Scientist: The target is mouse B box and SPRY domain-containing protein (Bspry): SPLLTQLWAASVLGSLSGVEEVLIDERTVSPLLHLSEDRRTLTFIAKKSKVCSDEPERFDHWPNALAATAFQTGLHAWIVNVKHSCAYKVGVASDQLPRKGSGNDCRLGHNAFSWVFSRYDQEFCFSHNGYHEPLPLLRCPAQLGMLLDLQAGELVFYEPASGTVLHIHRASFPQVLFPVFAVADQLISIVRGPLAT

The starting nanobody is: EVQLVESGGGVVQPGGSLRLSCAASGFTFSSYAMYWYRQAAGIERELIASIYSGGSTNYVDSVKGRFTISRDNSENTMYLQMNSLRAEDTGLYYCASRDIYEGWSLEYDFDYWGQGTLVTVSS

A model of the two together, with the target as the first chain:
């Protein structure tokens, strides 16, 4: 029911004491992406940037990036503004996710190291380990919330404005997870919670 | 051989209109996302509009409401209708077909560009 959904969302978000500060790790950012100065906005660019340093952590083929903050225990939430992109992936990845090459090992959702909610065109999907679960959304979300409960082994994708749960994935996650992002059309932006100033 | 050939560029006064075309060959056009980029002098190429095989379209804010991307899969042609043109719209316009982010039903690497068509907006 709508009331129960609202109460669930308020209870879950309240127990987290607000949305976490998640910032992109510049060292991981693909040369196909431009990272804003505040480290929250990834913009897809036409050519690989010539100024990108050759970092071991940098993705060099897929337009991926990781957050700087790793999660090892507890409950975590973050929100991404996705209204400007028709092609993106957001979720979590293990520290074991390979960075180099055009293979599926670096391609989010196509390996055992990444778990992502994806949009391409009008299709939405949850992907992990090469298994793609279509998500029949009635409309495109403008913002996508992620809730990671490492004790319960749950990754929840929800719409922050309504509190509507879009997908829940249950798994035994590895010890270290990073928020992970990909964008191949326009831009996506990490959004601070309502208490951020 | 994959080919993307742009046409329809020219000189137009501010407030005028142009329609660009991108003729495609050498691949299954109807299955691919298509893109318009523009490049002003001294600036990197900017993605300005995209159109996906499933009907999604996307625009950079500076052209939203003025430009319309469309495609005719029976003619393997993509279009860009440009209305209310401004001096800052001057540049070389490229069509592209790229798939760095492959959809879940397609497994390929695809990155092709046209040669560009020049649009000049001046009084």
């Amino acid at each position: 029911s709508p009331l129960l959904t609202q109460l669930w969302a308020a209870s879950v978000l309240g127990s987290l004491s607000g949305v976490e500060e998640v910032l992109i790790d510049e060292r991981t950012v693909s040369p196909l992406l431009h990272l804003s100065e505040d480290r929250r906005t990834l913009t897809f660019i036409a050519k690989k940037s010539k100024v990108c340093s050759d970092e071991p952590e940098r993705f060099d083929h897929w337009p991926n990036a990781l957050a700087a903050t790793a999660f090892q225990t507890g409950l975590h939430a973050w929100i991404v503004n996705v209204k400007h992109s028709c092609a993106y992936k957001v979720g979590v990845a293990s520290d074991q996710l390979p960075r180099k090459g055009s293979g599926n090992d670096c391609r989010l959702g196509h390996n055992a190291f990444s778990w992502v909610f994806s949009r391409y065109d009008q299709e939405f999907c949850f992907s992990h380990n090469g298994y793609h679960e279509p998500l029949p959304l009635l409309r495109c979300p403008a913002q996508l919330g992620m809730l990671l409960d490492l004790q319960a082994g749950e990754l929840v994708f929800y719409e922050p404005a309504s509190g509507t749960v879009l997908h829940i994935h249950r798994a035994s996650f590895p010890q270290v997870l990073f928020p992970v992002f990909a964008v191949a059309d326009q831009l996506i932006s990490i959004v601070r919670g309502p208490l951020a100033t | 051989e994959v080919q993307l050939v742009e046409s329809g560029g020219g000189v137009v006064q501010p407030g005028g209109s142009l329609r660009l075309s991108c003729a495609a060959s050498g691949f299954t056009f109807s299955s691919y996302a298509m893109y318009w980029y523009r490049q002003a002098a001294g600036i990197e190429r900017e993605l300005i509009a995209s159109i996906y095989s499933g009907g999604s379209t996307n625009y950079v804010d500076s052209v939203k409401g003025r430009f319309t991307i469309s495609r005719d899969n029976s003619e393997n042609t993509m279009y860009l209708q440009m209305n209310s043109l401004r001096a800052e719209d001057t540049g070389l316009y490229y069509c592209a077909s790229r798939d760095i982010y492959e959809g879940w039903s397609l497994e390929y690497d695809f990155d092709y560009w046209g040669q560009g068509t020049l649009v000049t907006v001046s009084s």

Where do they meet?

Colleague: Numbering each chain sequentially, the binder's CDR2 lies against target C86, D121 and D185. CDR3 reaches target F44 and R107, while the framework touches target A46, D185 and Q186. The structures and binding effects may be believable, but all are computed and none is measured.

Scientist: What happens with Y52F, G54N and E102Q in the binder?

Colleague: Y52 rests against target C86, Y120 and D121 and hydrogen-bonds to D185. The G54 backbone bonds to target D121, and E102 forms a salt bridge with target R107. The variant ranks far worse, and the model cannot place it reliably. Losing the tyrosine hydroxyl or the glycine's flexibility could disrupt CDR2, but the three effects cannot be separated.

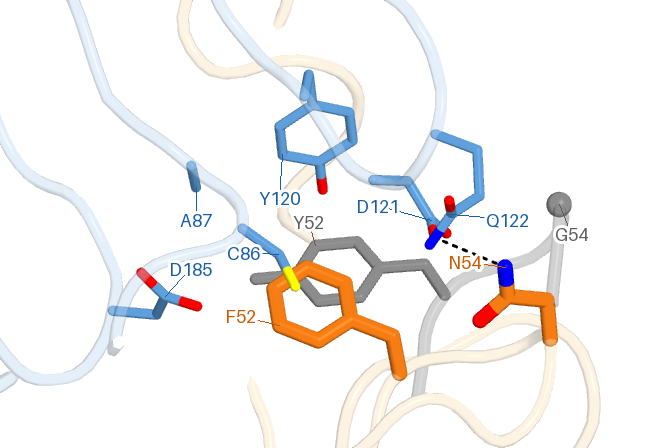
Y52F and G54N near target D121 and D185, with old side chains gray, new ones orange and target residues blue. Dashes in these pictures mark polar contacts in a single prediction; the text counts only contacts that most of the models share.

Scientist: And S105T with L106Y?

Colleague: Neither original CDR3 residue has a steady target contact. The modelled interaction probably gets weaker. Y106 now leans on target Y120, so the contacts leave the apparent loss unexplained.

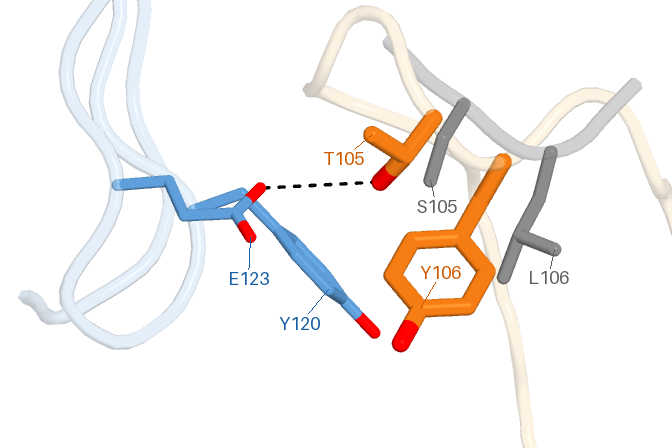
L106Y and S105T with target Y120 and E123.

Scientist: What about Y101P, S105T and L106T?

Colleague: Of the old residues, only Y101 reaches the target, grazing Y120. The combination is predicted to be tolerated, with no real change. T105 hydrogen-bonds to target H61 and meets W62, and binder S56 bonds to target R119, while P101 and T106 make only faint contacts. The starting design remains the baseline.

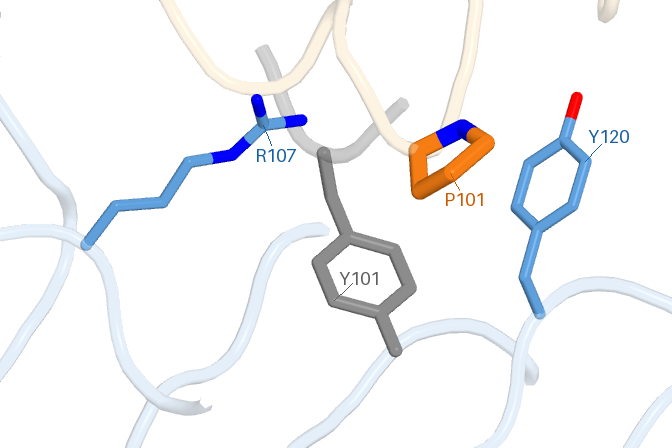
Y101P near target R107 and Y120, with the old binder laid onto the new pose.

Scientist: Suppose S105T and L106T come with Y35S instead?

Colleague: Y35, in CDR1, also lacks a steady target contact. This variant ranks worse. The threonines only brush target W62, and two hydrogen bonds disappear: binder S50 to target D185, and binder N58 to the target H84 backbone. Y35 may help support CDR2's position.

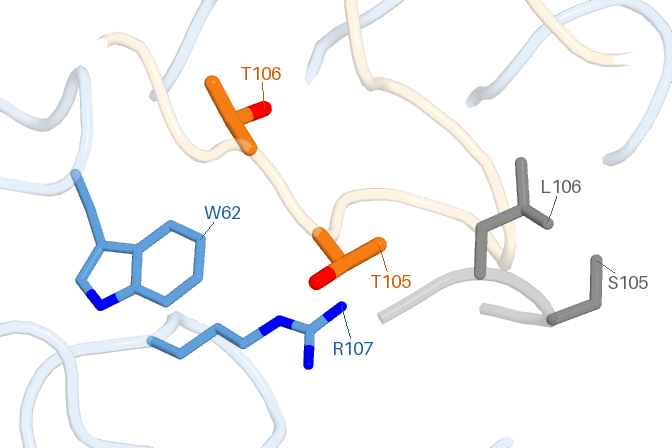
L106T and S105T near target W62 and R107, with the old binder overlaid on the new pose.

Scientist: How do Y101P, E102K and S105D fare?

Colleague: Y101 grazes target Y120, E102 pairs with target R107, and S105 has no steady partner. The result is a predicted gain and becomes the baseline. The pose shifts, and D105 forms a salt bridge with target K89 and a hydrogen bond with target H110. P101 and K102 make little or no contact. A carboxylate seems better placed for this basic patch at 105 than at 102, though no substitution is isolated.

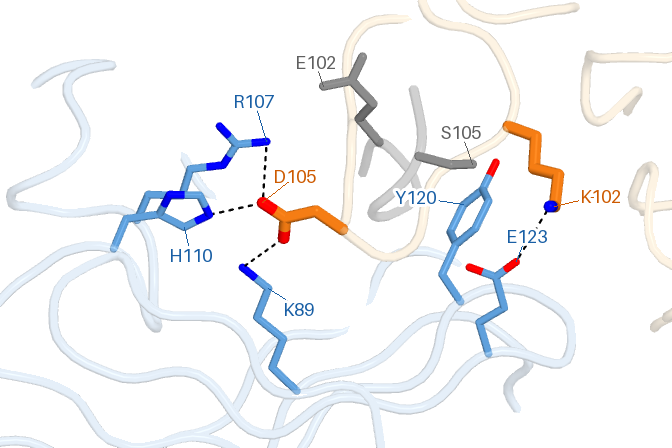
S105D and E102K near target K89, R107 and H110, with the old binder laid onto the new pose.

Scientist: From there, what do K102T, D105T and L106T do?

Colleague: K102 skims target Y120, D105 holds target K89 and H110, and L106 touches target A87 while its backbone bonds to target R107. The modelled interaction gets weaker. All three threonines make only glancing contacts, and the lost salt bridge is a likely contributor.

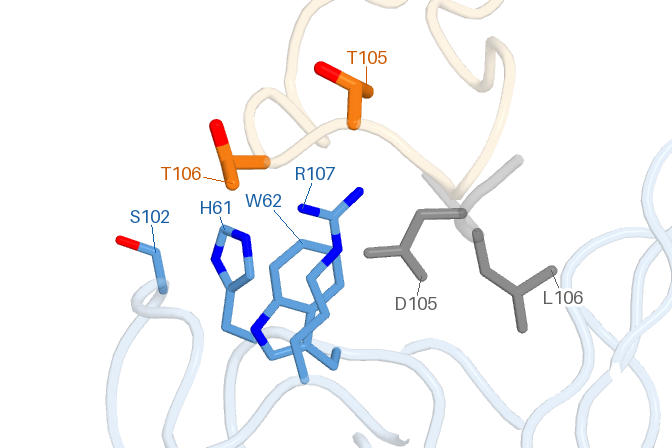
L106T and D105T near target W62 and R107, with the old binder overlaid on the new pose.

Scientist: And Y32N, D99I, P101Y and L106W?

Colleague: Only L106 has steady contacts here, with target A87 and R107. The variant ranks about the same, so the baseline stays. W106 fits among target P63, A87, Y88, K89, Y120, A182 and A184, while the other three still lack steady contacts. They may offset a benefit from the large ring, but the contacts do not show how.

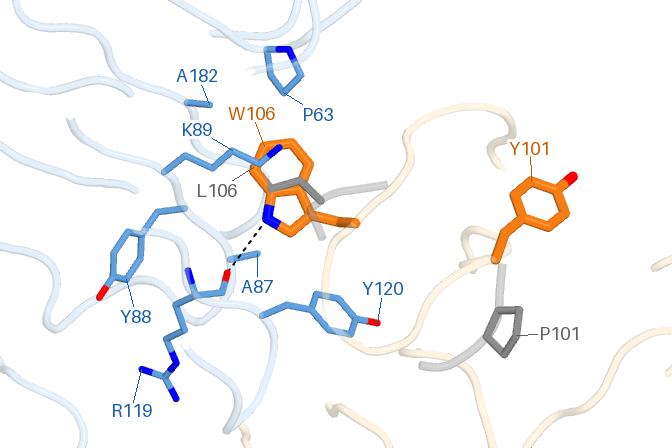
L106W and P101Y with target A87, Y88, K89 and Y120.

Scientist: What about N58Y with D105Q?

Colleague: N58, in CDR2, hydrogen-bonds to target D185 and the H84 backbone, and D105 engages target K89 and H110. The predicted loss is large. In a shifted pose, Y58 meets target H84 and Q186 but loses D185, and Q105 merely brushes target W62 and R107. Added bulk at one polar anchor and lost charge at another could both matter.

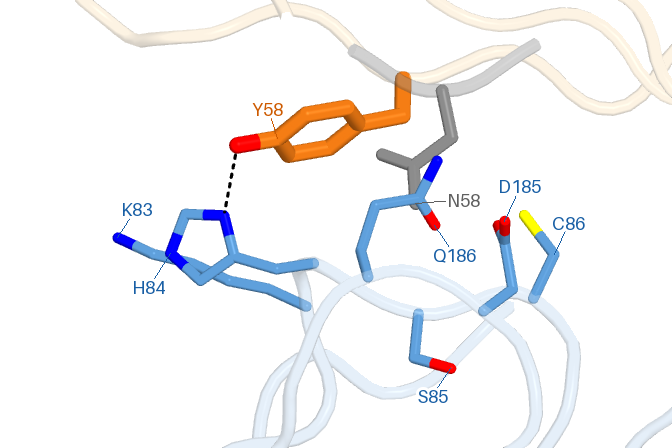
N58Y beside target H84, D185 and Q186.

Scientist: And P101Y, D105T and L106T?

Colleague: P101 has no steady partner, D105 bonds to target K89 and H110, and L106 touches target A87. By the model, this variant is far less likely to bind. Y101 finds no partner, T105 cannot make the salt bridge, and T106 keeps only the backbone bond to target R107. This again suggests that position 105 needs its charge in this pose.

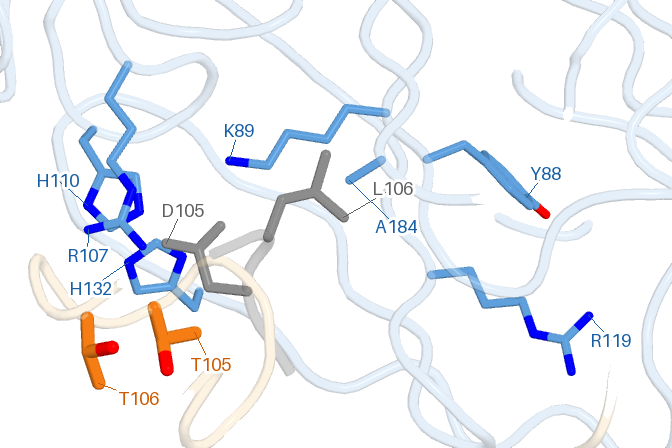
D105T and L106T with target K89, R107 and H110.

Scientist: What comes of K102S, W104H, L106W and E107T?

Colleague: K102 skims target Y120, W104 touches target C125, L106 touches target A87, and binder E107 pairs with target R107. The set is predicted to be advantageous and becomes the baseline. H104 reaches target C125 and H132, and W106 nestles among target A87, Y88, K89, Y120, A182 and A184. S102 has no steady contact, and T107 grazes target W62. The broad indole packing may outweigh the lost salt bridge, but L106W brings no net gain in its earlier combination, so its companions seem to matter.

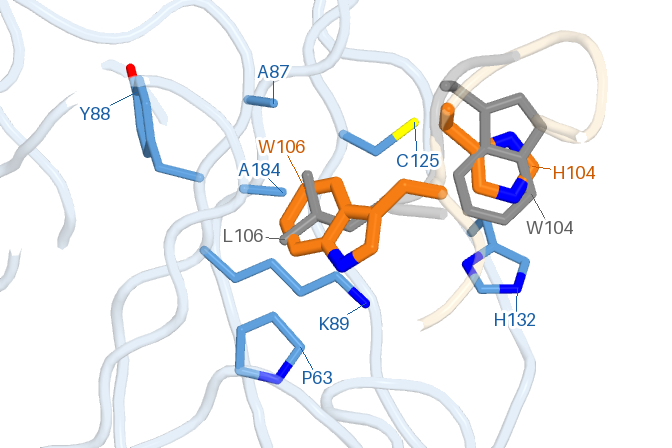
L106W and W104H with target A87, Y88, K89, C125 and H132.

Scientist: How about S50N, G54H, T57L and F110I?

Colleague: S50 hydrogen-bonds to target D185 and the G54 backbone to target D121. T57 and F110 lightly touch target C86 and F44, respectively. This variant ranks worse. H54 keeps its backbone bond and adds one to target Q122, but N50 loses the bond to target D185, and binder S56 and N58 lose theirs to target Q122 and H84. Despite new bonds to target Q186, larger residues may fit this compact polar network poorly.

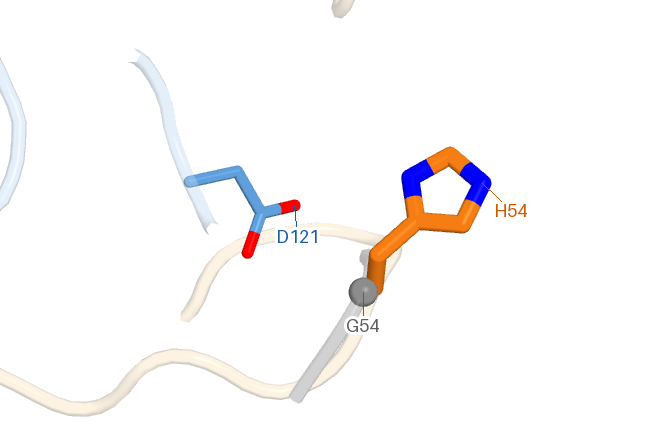
G54H beside target D121.

Scientist: What do S31R, Y32N, D99I, I100T and P101Y do together?

Colleague: Among these CDR1 and CDR3 residues, only P101 even grazes the target, at Y120. The modelled interaction gets stronger, making this the baseline. I99 lies against target Y120 and A184, and Y101 against target Y120 and E123. R31 and N32 brush target Y120, while T100 has no steady partner. The binder's A33 backbone also bonds to target Y120, and binder Y35 to the target A184 backbone. Enclosing the target's tyrosine plausibly helps, though three of these substitutions appear in an earlier neutral variant, so credit belongs to the set in this background.

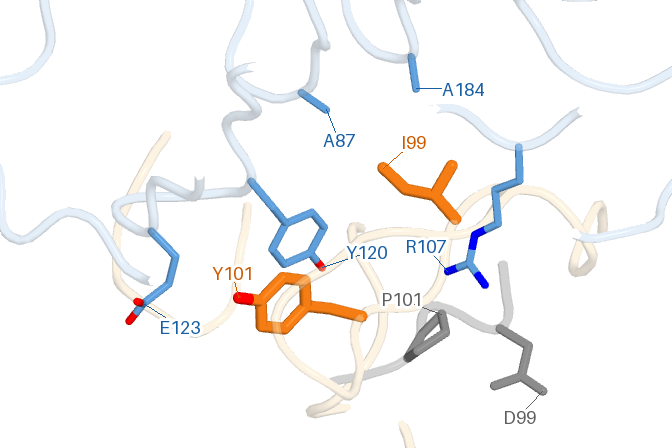
P101Y and D99I with target Y120, E123 and A184.

Scientist: And R31S with T107V?

Colleague: R31 brushes target Y120, and T107 now rests on target W62. The pair is predicted to be damaging. Neither replacement holds a steady contact, and the hydrogen bonds from binder A33 and Y35 vanish. Valine is close to threonine in size, so the hydroxyl may matter, or R31 may help position CDR1.

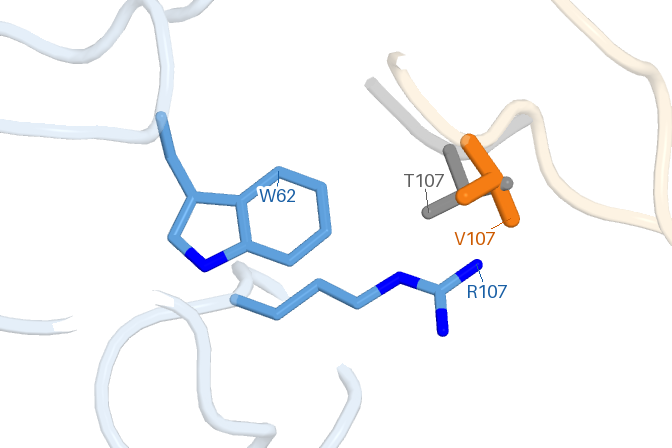
T107V near target W62 and R107.

Scientist: What does R98W do alone?

Colleague: R98, in CDR3, lies along target F44 and A46 and hydrogen-bonds to the target backbone at I45 and A46. The substitution gives a predicted loss. W98 keeps the packing but trades those bonds for one to the target A184 backbone, which binder Y35 releases. Framework Y37 and R45 also lose target A46. The slender arginine, with its several hydrogen-bond donors, apparently suits this loop better than a rigid ring.

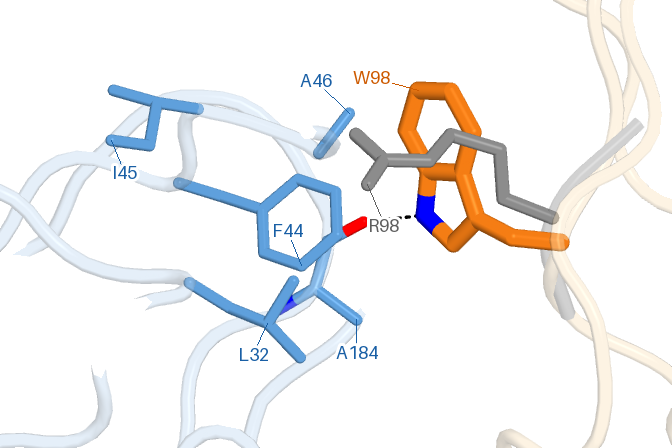
R98W with target F44, I45, A46 and A184.

Scientist: And R31S with D105E?

Colleague: R31 grazes target Y120, while D105 now pairs with both target K89 and R107 and bonds to target H110. The variant is less likely to bind, by the model. E105 keeps all three interactions, yet binder A33 and Y35 lose their bonds again. Both R31S variants share that loss, which points toward position 31 without clearing the longer glutamate.

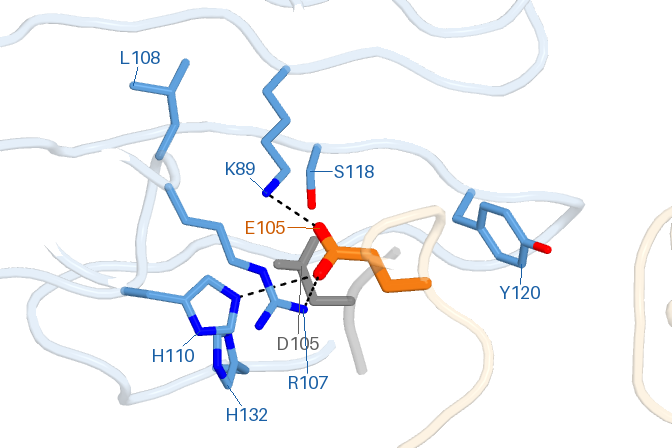
D105E with target K89, R107 and H110.

Scientist: Which design ranks best overall?

Colleague: The baseline formed by adding S31R, Y32N, D99I, I100T and P101Y, which ranks far better than the start. Position 101 is back to its original tyrosine, and the design also carries S102, H104, D105, W106 and T107.

Its sequence is: EVQLVESGGGVVQPGGSLRLSCAASGFTFSRNAMYWYRQAAGIERELIASIYSGGSTNYVDSVKGRFTISRDNSENTMYLQMNSLRAEDTGLYYCASRITYSGHDWTYDFDYWGQGTLVTVSS

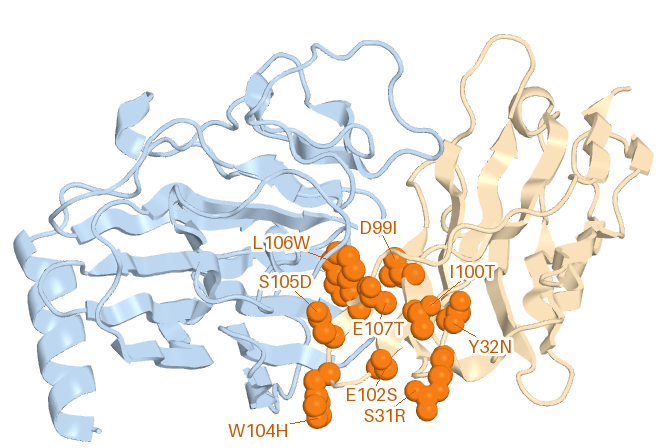
The whole final complex, with the target pale blue, the binder pale orange and side chains that differ from the start as orange spheres.

Scientist: So what does this target want from a binder?

Colleague: The predictions favor an intact polar CDR2, with S50, Y52 and N58 bonding to target D185, and G54 and S56 to target D121. In CDR3, they favor aspartate at 105 for target K89, R107 and H110, and arginine at 98 for the backbone of target I45 and A46. They also favor tryptophan at 106, with a branched hydrophobic residue at 99 and an aromatic one at 101, all around target Y120. Binder T107 and Y108 cover target W62, and R31 and Y35 appear worth keeping in CDR1.

They disfavor variants that neutralize position 105, enlarge the small CDR2 residues or put tryptophan at 98. Only that last substitution is seen alone, so the other preferences are inferred from combinations, where extra contacts do not always bring a predicted gain.